# Substitutions in an antibody Fv against a Lentimonas protein

The target is an unannotated protein from an unclassified Lentimonas, and the sequence used here may be just one domain of it. The site combines several strands, neighbouring loops and a short helix. The binder is an antibody Fv, made of a VH and a VL chain.

Target sequence: MISRGDMERRIDLSAAMTASLSFDWKAASLEGSDVFYVEIDDDGGGSNLQTIDAADINSAWARETIDLSGFAFGADMKIRFNGEMSGNGDFVYLDNIVIE

Starting Fv: VH: QVQLQQSGPELVRPGASVKMSCKASGYTLTDNVMHWVKQRPGQALEWIGMINPENGEATLNQKFRGKATLNVDKSSNTAYMQLSSLTSEDSAVYYCARNGLGRSYWGQGTTLTVSS VL: DIQMTQSPASLSASVGETVTITCRASENIRNSLTWYQQKQGKSPQLLVYNAFNLQEGVPSRFSGSGSGTQFSLKINSLQPEDFGGYFCQHKHSGKLTFGGGTKLEVK

Predicted complex (target, then binder):
Amino acid sequence: MISRGDMERRIDLSAAMTASLSFDWKAASLEGSDVFYVEIDDDGGGSNLQTIDAADINSAWARETIDLSGFAFGADMKIRFNGEMSGNGDFVYLDNIVIE
Amino acid sequence: QVQLQQSGPELVRPGASVKMSCKASGYTLTDNVMHWVKQRPGQALEWIGMINPENGEATLNQKFRGKATLNVDKSSNTAYMQLSSLTSEDSAVYYCARNGLGRSYWGQGTTLTVSS
Amino acid sequence: DIQMTQSPASLSASVGETVTITCRASENIRNSLTWYQQKQGKSPQLLVYNAFNLQEGVPSRFSGSGSGTQFSLKINSLQPEDFGGYFCQHKHSGKLTFGGGTKLEVK
Repeated sequence: MISRGDMERRIDLSAAMTASLSFDWKAASLEGSDVFYVEIDDDGGGSNLQTIDAADINSAWARETIDLSGFAFGADMKIRFNGEMSGNGDFVYLDNIVIE
Repeated sequence: QVQLQQSGPELVRPGASVKMSCKASGYTLTDNVMHWVKQRPGQALEWIGMINPENGEATLNQKFRGKATLNVDKSSNTAYMQLSSLTSEDSAVYYCARNGLGRSYWGQGTTLTVSS
Repeated sequence: DIQMTQSPASLSASVGETVTITCRASENIRNSLTWYQQKQGKSPQLLVYNAFNLQEGVPSRFSGSGSGTQFSLKINSLQPEDFGGYFCQHKHSGKLTFGGGTKLEVK
């Protein structure tokens, strides 16, 4: 559950040839300029993977899978979930976050 | 599989109103926002607006305020758009589209011809 | 309001050629840009989302690139079925914004 601020998870992909990020998500009551980003930082700066905003209302859990193979894999990579929301109520819920 | 089935072609006179439908299958309509889009022959797509099917709240492109009205019927899993005070400029193909994470599933389109 | 400027408006090419179509956003949209193919009389078909992710079932000769304000769709080794319309889309605060489109015609 994220409404404002970020959450990071450090990962070591230095031995991987391919990788994907999967997560369950649900959004409710997103409005106006509320926005939620999924980002990857490969030690050279962050890149955006996915944007969720008011056009992405989802009252049921859905699963998103993002192919990471376009990024240079290293030992100190980060996956970041970053919310720029009003902070009132829960706008984006995350569960079952898997990197494989 | 997600599918959006739109109502058939319409031929109407100027000044009339028309109501077209977009029936969702393979998902529950209230799971996502529904968009409506206009495309005149040989022209770019124009966003008409969107409706939040959970609460029925619509957001319209300013250009379409007073022209388009968006509704949903949860029991039939169907979205509707009504166009009023029709003119020849309203002759176009109209699409419904479900947007999810920058990926849209599009209906097949409804052709509207406004002819005197 | 974010504006999407797509170029070229039309493009002639032969089978086997490589072509590039561009979209420019009026402000930073990160990678929130989607490419569609639209054949005459048909609904749009998704090619690339999030600027670089190829939709399942789309041939690998299609690729997307860019971030921020400059984006490109590249088609390597054009096939006869690739001729038709192409457009980009951005989503912002619920609003959909479309590029003006590119008509790709056989030379």

Numbering runs sequentially along each chain and follows no antibody scheme. Fv residues are marked VH or VL, and all others belong to the target, whose helix spans Ala54 to Asp56. Every structure and binding effect described here is computed, and none is measured. Each mutant adds one substitution to the running best and is compared with it.

1. VL Asn31 to Trp. This CDR-L1 asparagine lies against Asn48, hydrogen bonding to both its side chain and its backbone. With tryptophan, the modelled interface deteriorates sharply, and the starting design stays the running best. No reliable pose emerges, so there are no new contacts to inspect. The indole is probably too bulky for a spot where a small amide fits closely.

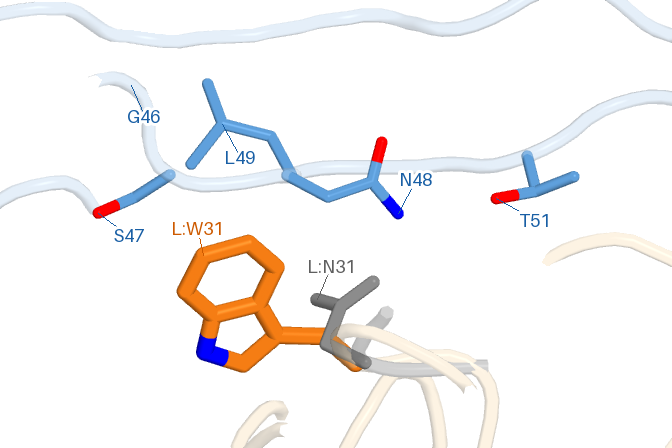
VL Asn31 to Trp near target Asn48, Leu49 and Thr51, with the old side chain in gray, the new one in orange and target residues in blue. Each close-up shows one of several predicted models, with close polar atoms joined by dashes; the text goes by what most predictions agree on, which may be fewer bonds.

2. VL His92 to Tyr. The histidine, in CDR-L3, only grazes Asp53. The modelled interface improves, and this mutant becomes the running best. Tyrosine makes equally little contact with Asp53, so the contacts do not explain the gain.

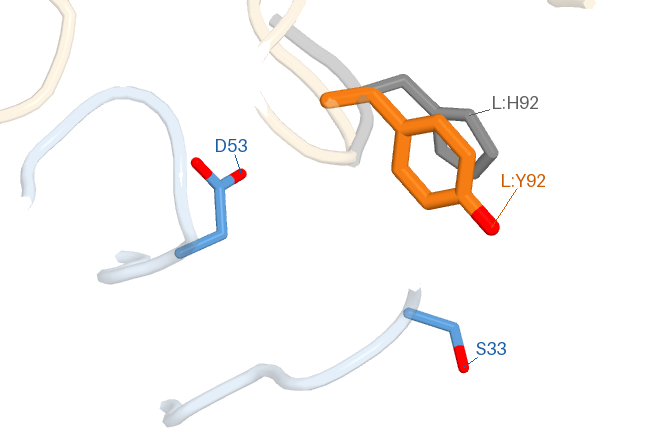
VL His92 to Tyr, shown with target Ser33 and Asp53.

3. VL Arg30 to Leu. In CDR-L1, the arginine rests on Tyr37 and Asn48, hydrogen bonds to Asn48 and forms a salt bridge with Glu39. Leucine makes the modelled interface deteriorate, so arginine stays. The packing survives but the polar contacts go, as does a hydrogen bond from VL Ser93 to the Gly32 backbone. A short, purely nonpolar side chain may be a poor match for this partly polar patch.

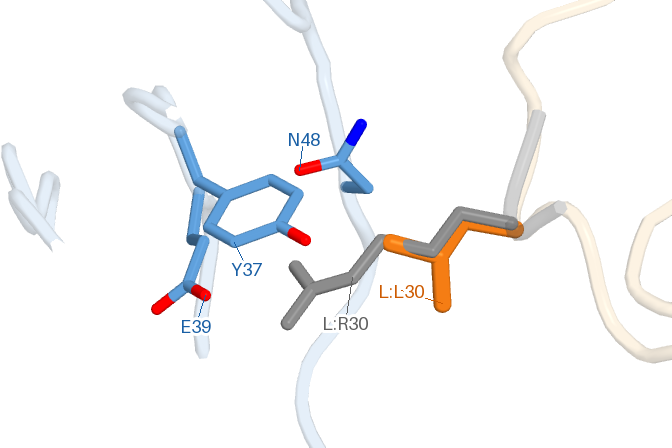
VL Arg30 to Leu beside target Tyr37, Glu39 and Asn48.

4. VH Leu101 to Ile. This CDR-H3 leucine nestles among Trp25, Gln50, Ile52, Asp56 and Glu64, and its backbone hydrogen bonds to Asp56. The modelled interface deteriorates, and the mutant is set aside. Isoleucine keeps most of the packing but loses touch with Asp56. Elsewhere, VH Met50 reaches Ala54 and VL Asn50 engages Gln50, while VL Ser93 loses its bond to Gly32. The two side chains are isomers, which points to shape: branching next to the backbone may keep the loop from settling against the helix.

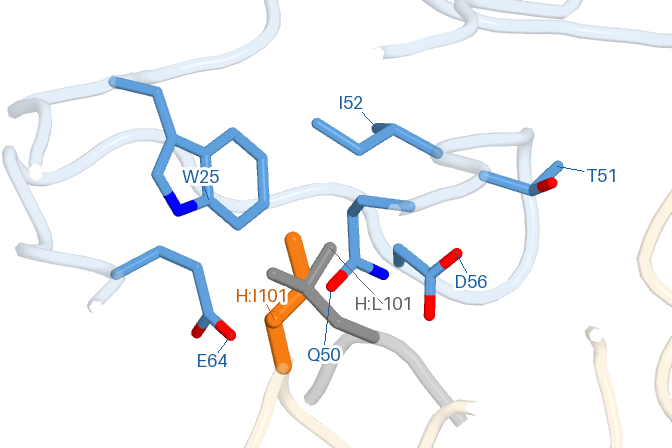
VH Leu101 to Ile among target Trp25, Gln50, Ile52, Asp56 and Glu64.

5. VL Leu96 to Lys. The leucine belongs to CDR-L3 and just brushes Ala55. A large deterioration of the modelled interface follows, and leucine is retained. The mutant has no dependable pose. This position typically lies where VH and VL meet, so a charge here could disturb the floor of the binding site, however little the original residue touches the target.

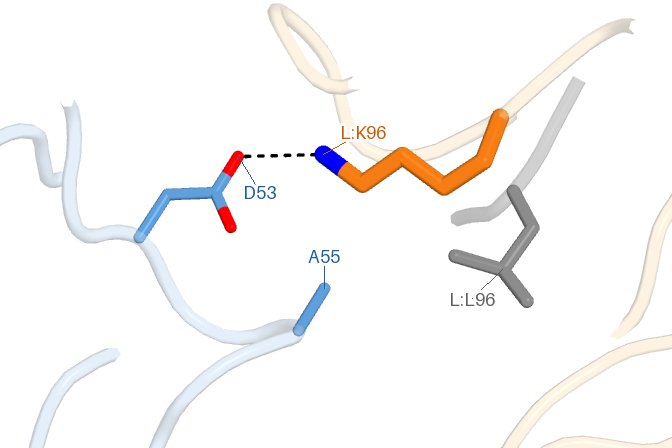
VL Leu96 to Lys, drawn with target Asp53 and Ala55.

6. VL Asn53 to Tyr. This CDR-L2 asparagine makes only glancing contact with Asp67. Here the modelled interface improves, giving a new running best that carries both VL Tyr92 and VL Tyr53. The new tyrosine lies against Ile66 and Asp67 and hydrogen bonds to the Asp67 backbone. VH Met50 also gains packing on Ala54, and VL Asn50 a hydrogen bond to Gln50. Tyrosine seems to suit this strand because it offers both a broad ring to cover Ile66 and a polar tip.

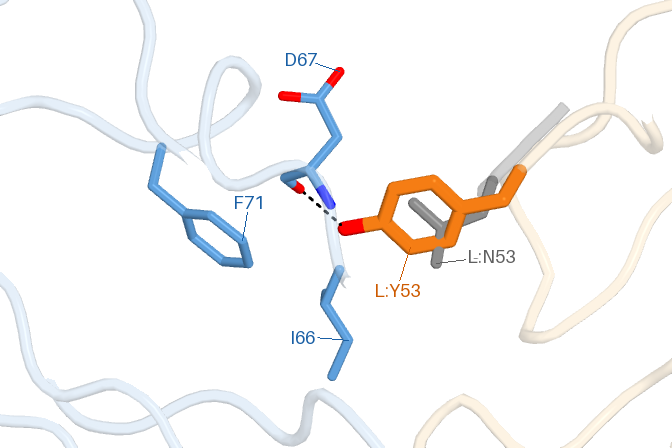
VL Asn53 to Tyr next to target Ile66, Asp67 and Phe71.

7. VH Glu54 to Asp. The glutamate sits in CDR-H2 and has no lasting contact with the target. The modelled interface is essentially unchanged, and glutamate stays. Aspartate finds no steady partner either, so shortening the side chain while keeping its charge appears to matter little in this design.

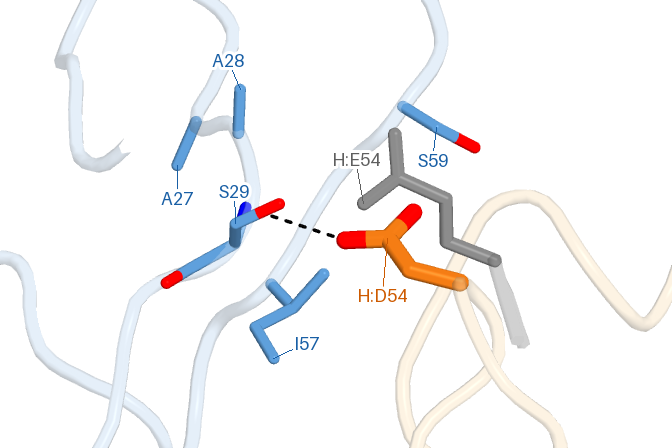
VH Glu54 to Asp, with target Ala28, Ser29, Ile57 and Ser59.

8. VL Tyr53 to Arg. The tyrosine covers Ile66 and Asp67 and bonds to the latter's backbone. With arginine in its place the modelled interface deteriorates, so tyrosine is kept. Arginine still touches Ile66, and it adds a salt bridge to Glu64 and a hydrogen bond to the Thr65 backbone. However, it leaves Asp67, and VL Asn31 and VL Asn50 both lose their bonds to the Leu49 backbone. The new ion pair apparently cannot repay the loss of the ring and of those neighbouring bonds.

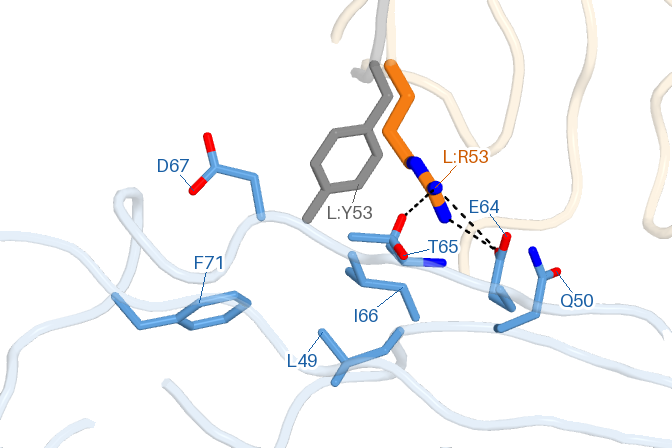
VL Tyr53 to Arg alongside target Leu49, Glu64, Thr65, Ile66 and Asp67.

9. VH Val33 to Leu. In the running best, this CDR-H1 valine shares a backbone-to-backbone hydrogen bond with Ile57. The modelled interface holds about level, and the substitution is not adopted. Leucine packs against Ala55 and Ile57, but the backbone bond disappears, VH His35 lets go of Ala55, and VH Met50 leaves Ala54. The gains and losses plausibly cancel.

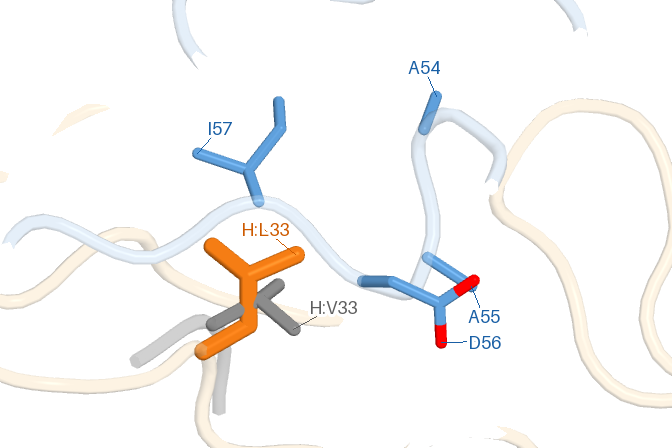
VH Val33 to Leu near target Ala54, Ala55 and Ile57.

10. VL Asn31 to His. The asparagine now hydrogen bonds to the backbones of Asn48 and Leu49, as well as touching and bonding to the Asn48 side chain. Histidine causes the modelled interface to deteriorate and is dropped. It makes only faint contact with Asn48, and the hydrogen bonds are gone. Taken with the tryptophan mutant, this suggests that the spot needs the size and geometry of an amide, which even a small polar ring does not reproduce.

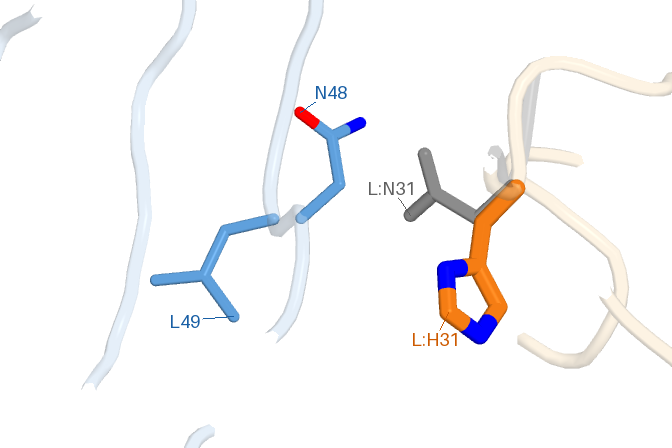
VL Asn31 to His, shown with target Asn48 and Leu49.

11. VH Asp31 to Ser. This CDR-H1 aspartate touches Ala60, and its backbone hydrogen bonds to that of Ser59. Little changes in the modelled interface, and the running best stands. Serine preserves the backbone bond, though the Ala60 contact and the packing of VH Met50 on Ala54 lapse. The acidic side chain itself probably contributes little.

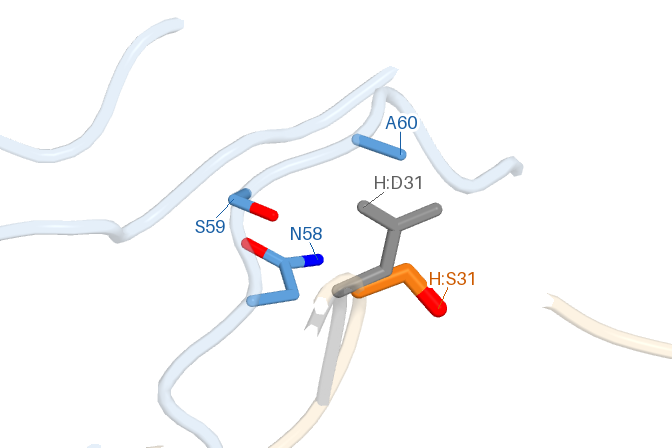
VH Asp31 to Ser beside target Asn58, Ser59 and Ala60.

12. VL Arg30 to Tyr. The arginine still lies on Tyr37 and Asn48, with its salt bridge to Glu39 and hydrogen bond to Asn48. The modelled interface comes out about the same, so arginine remains. Tyrosine keeps the packing without either polar contact, and VL Asn50 loses its bond to Gln50. The salt bridge therefore looks dispensable. Leucine also lacks it and fares worse, perhaps because a large ring covers this patch in a way that leucine cannot.

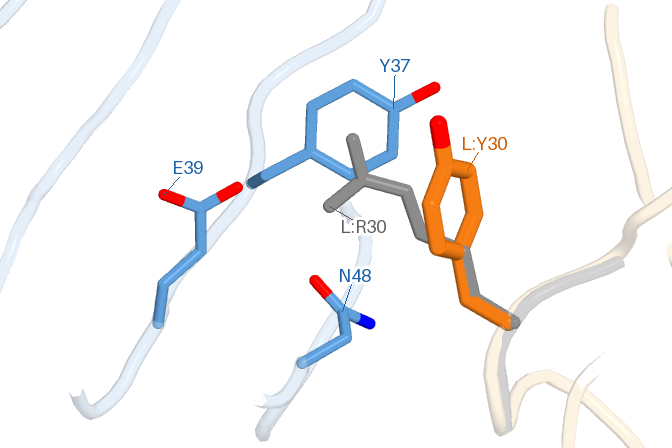
VL Arg30 to Tyr, drawn with target Tyr37, Glu39 and Asn48.

13. VL Tyr53 to Ser. The substitution replaces the ring that rests on Ile66 and Asp67 and bonds to the Asp67 backbone. The modelled interface deteriorates greatly, and tyrosine stays. Serine makes no steady contact with the target, while VL Phe52 picks up packing on Phe71. Both side chains carry a hydroxyl, so the likely difference is tyrosine's reach and surface area.

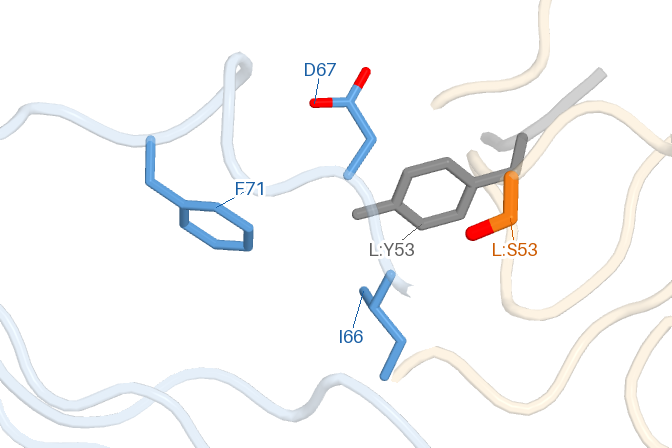
VL Tyr53 to Ser, with target Ile66, Asp67 and Phe71.

14. VH Val33 to Arg. The valine's contact is its backbone bond to Ile57, just past the helix. The result is a steep deterioration of the modelled interface, and valine is kept. Arginine touches Ala54, Ala55 and Asn58, and hydrogen bonds to Asn58 and the backbones of Leu30, Ala54 and Asp56. VH Thr30 and VH Asp31 switch their backbone bonds from Ser59 to Asn58, VH Asn52 also bonds to Asn58, and VH Met50 leaves Ala54. Despite these new contacts, the long, charged side chain seems to push CDR-H1 into a less favorable alignment with the target loop.

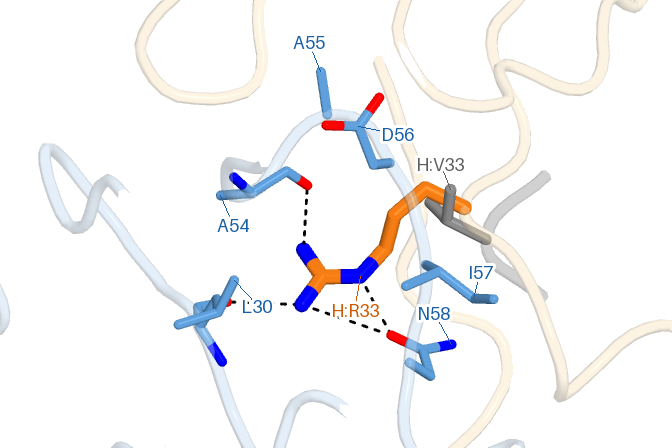
VH Val33 to Arg among target Leu30, Ala54, Ala55, Asp56 and Asn58.

15. VH Val33 to Ile. The starting point is again valine, bonded through its backbone to Ile57. The modelled interface neither improves nor deteriorates appreciably, and the running best is unchanged. Isoleucine keeps that bond and adds packing on Ile57, while VH Met50 loses contact with Ala54. The position appears to accept modest aliphatic side chains about equally.

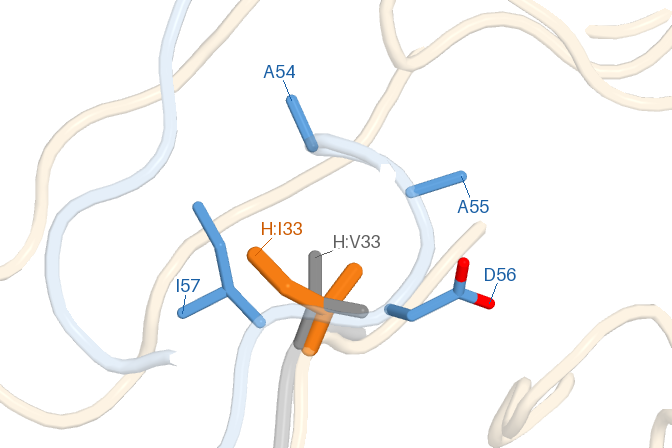
VH Val33 to Ile next to target Ala55 and Ile57.

16. VH Gly100 to Ile. The glycine precedes VH Leu101 in CDR-H3 and scarcely reaches Asp56. With isoleucine the modelled interface improves, and the mutant becomes the running best. The new side chain has no steady target contact. Around it, VH Val33 gains packing on Ala55 and VH Glu54 on Ile57, while the backbone bond from VH Val33 to Ile57, the bond from VH His35 to Ala55 and the contact of VH Asp31 with Ala60 are lost. These shifts do not clearly explain the gain, but replacing a flexible glycine may steady the loop.

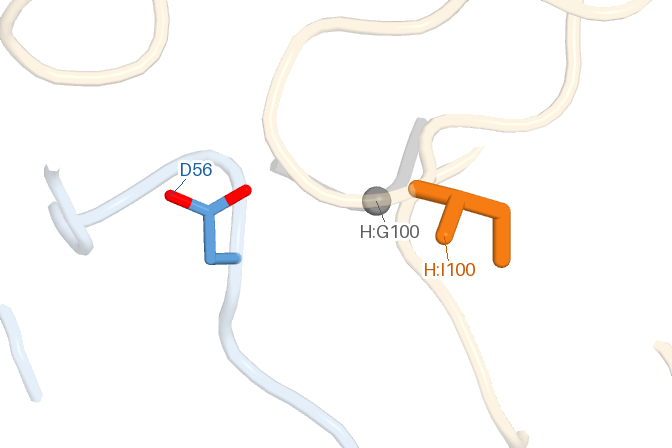
VH Gly100 to Ile, shown with target Asp56.

The overall best design carries VL His92 to Tyr, VL Asn53 to Tyr and VH Gly100 to Ile. Its modelled interface is far better than the starting one and is predicted with confidence.

Final Fv: VH: QVQLQQSGPELVRPGASVKMSCKASGYTLTDNVMHWVKQRPGQALEWIGMINPENGEATLNQKFRGKATLNVDKSSNTAYMQLSSLTSEDSAVYYCARNILGRSYWGQGTTLTVSS VL: DIQMTQSPASLSASVGETVTITCRASENIRNSLTWYQQKQGKSPQLLVYNAFYLQEGVPSRFSGSGSGTQFSLKINSLQPEDFGGYFCQHKYSGKLTFGGGTKLEVK

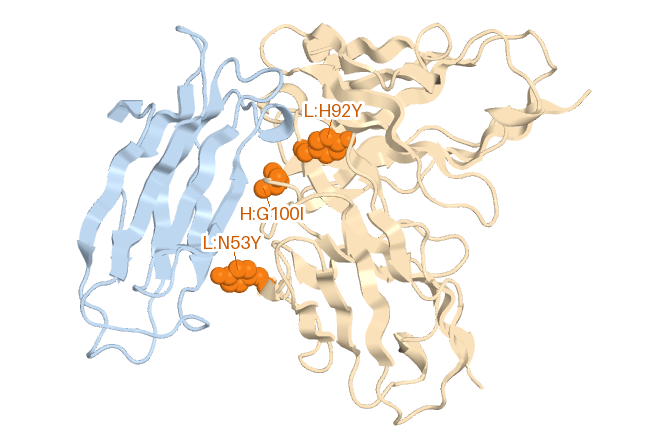
The whole final complex, with the target in pale blue, the binder in pale orange and the side chains that differ from the start as orange spheres.

For this target, the predictions favor leucine at VH 101, fitted against Trp25, Gln50 and Ile52 with its backbone bonded to Asp56. They favor a small amide at VL 31 for Asn48 and Leu49, and tyrosine at VL 53 to cover Ile66 and reach Asp67. VL 30 does best with a large side chain over Tyr37, either arginine or tyrosine, and VH 33 with a modest aliphatic one near Ala55 and Ile57. VL Tyr92 and VH Ile100 help with little or no direct contact. The final model also pairs VL Lys91 with Asp53 and Asp56, and VH Arg103 with Glu64, though no mutant tests these salt bridges.

The predictions argue against rings at VL 31, leucine at VL 30, isoleucine at VH 101, and serine or arginine at VL 53. They strongly disfavor a long positive side chain at VH 33 or VL 96. Although the site is rich in acidic residues, every positive charge introduced here makes the modelled interface worse, so fitting its shape looks more promising than adding charge.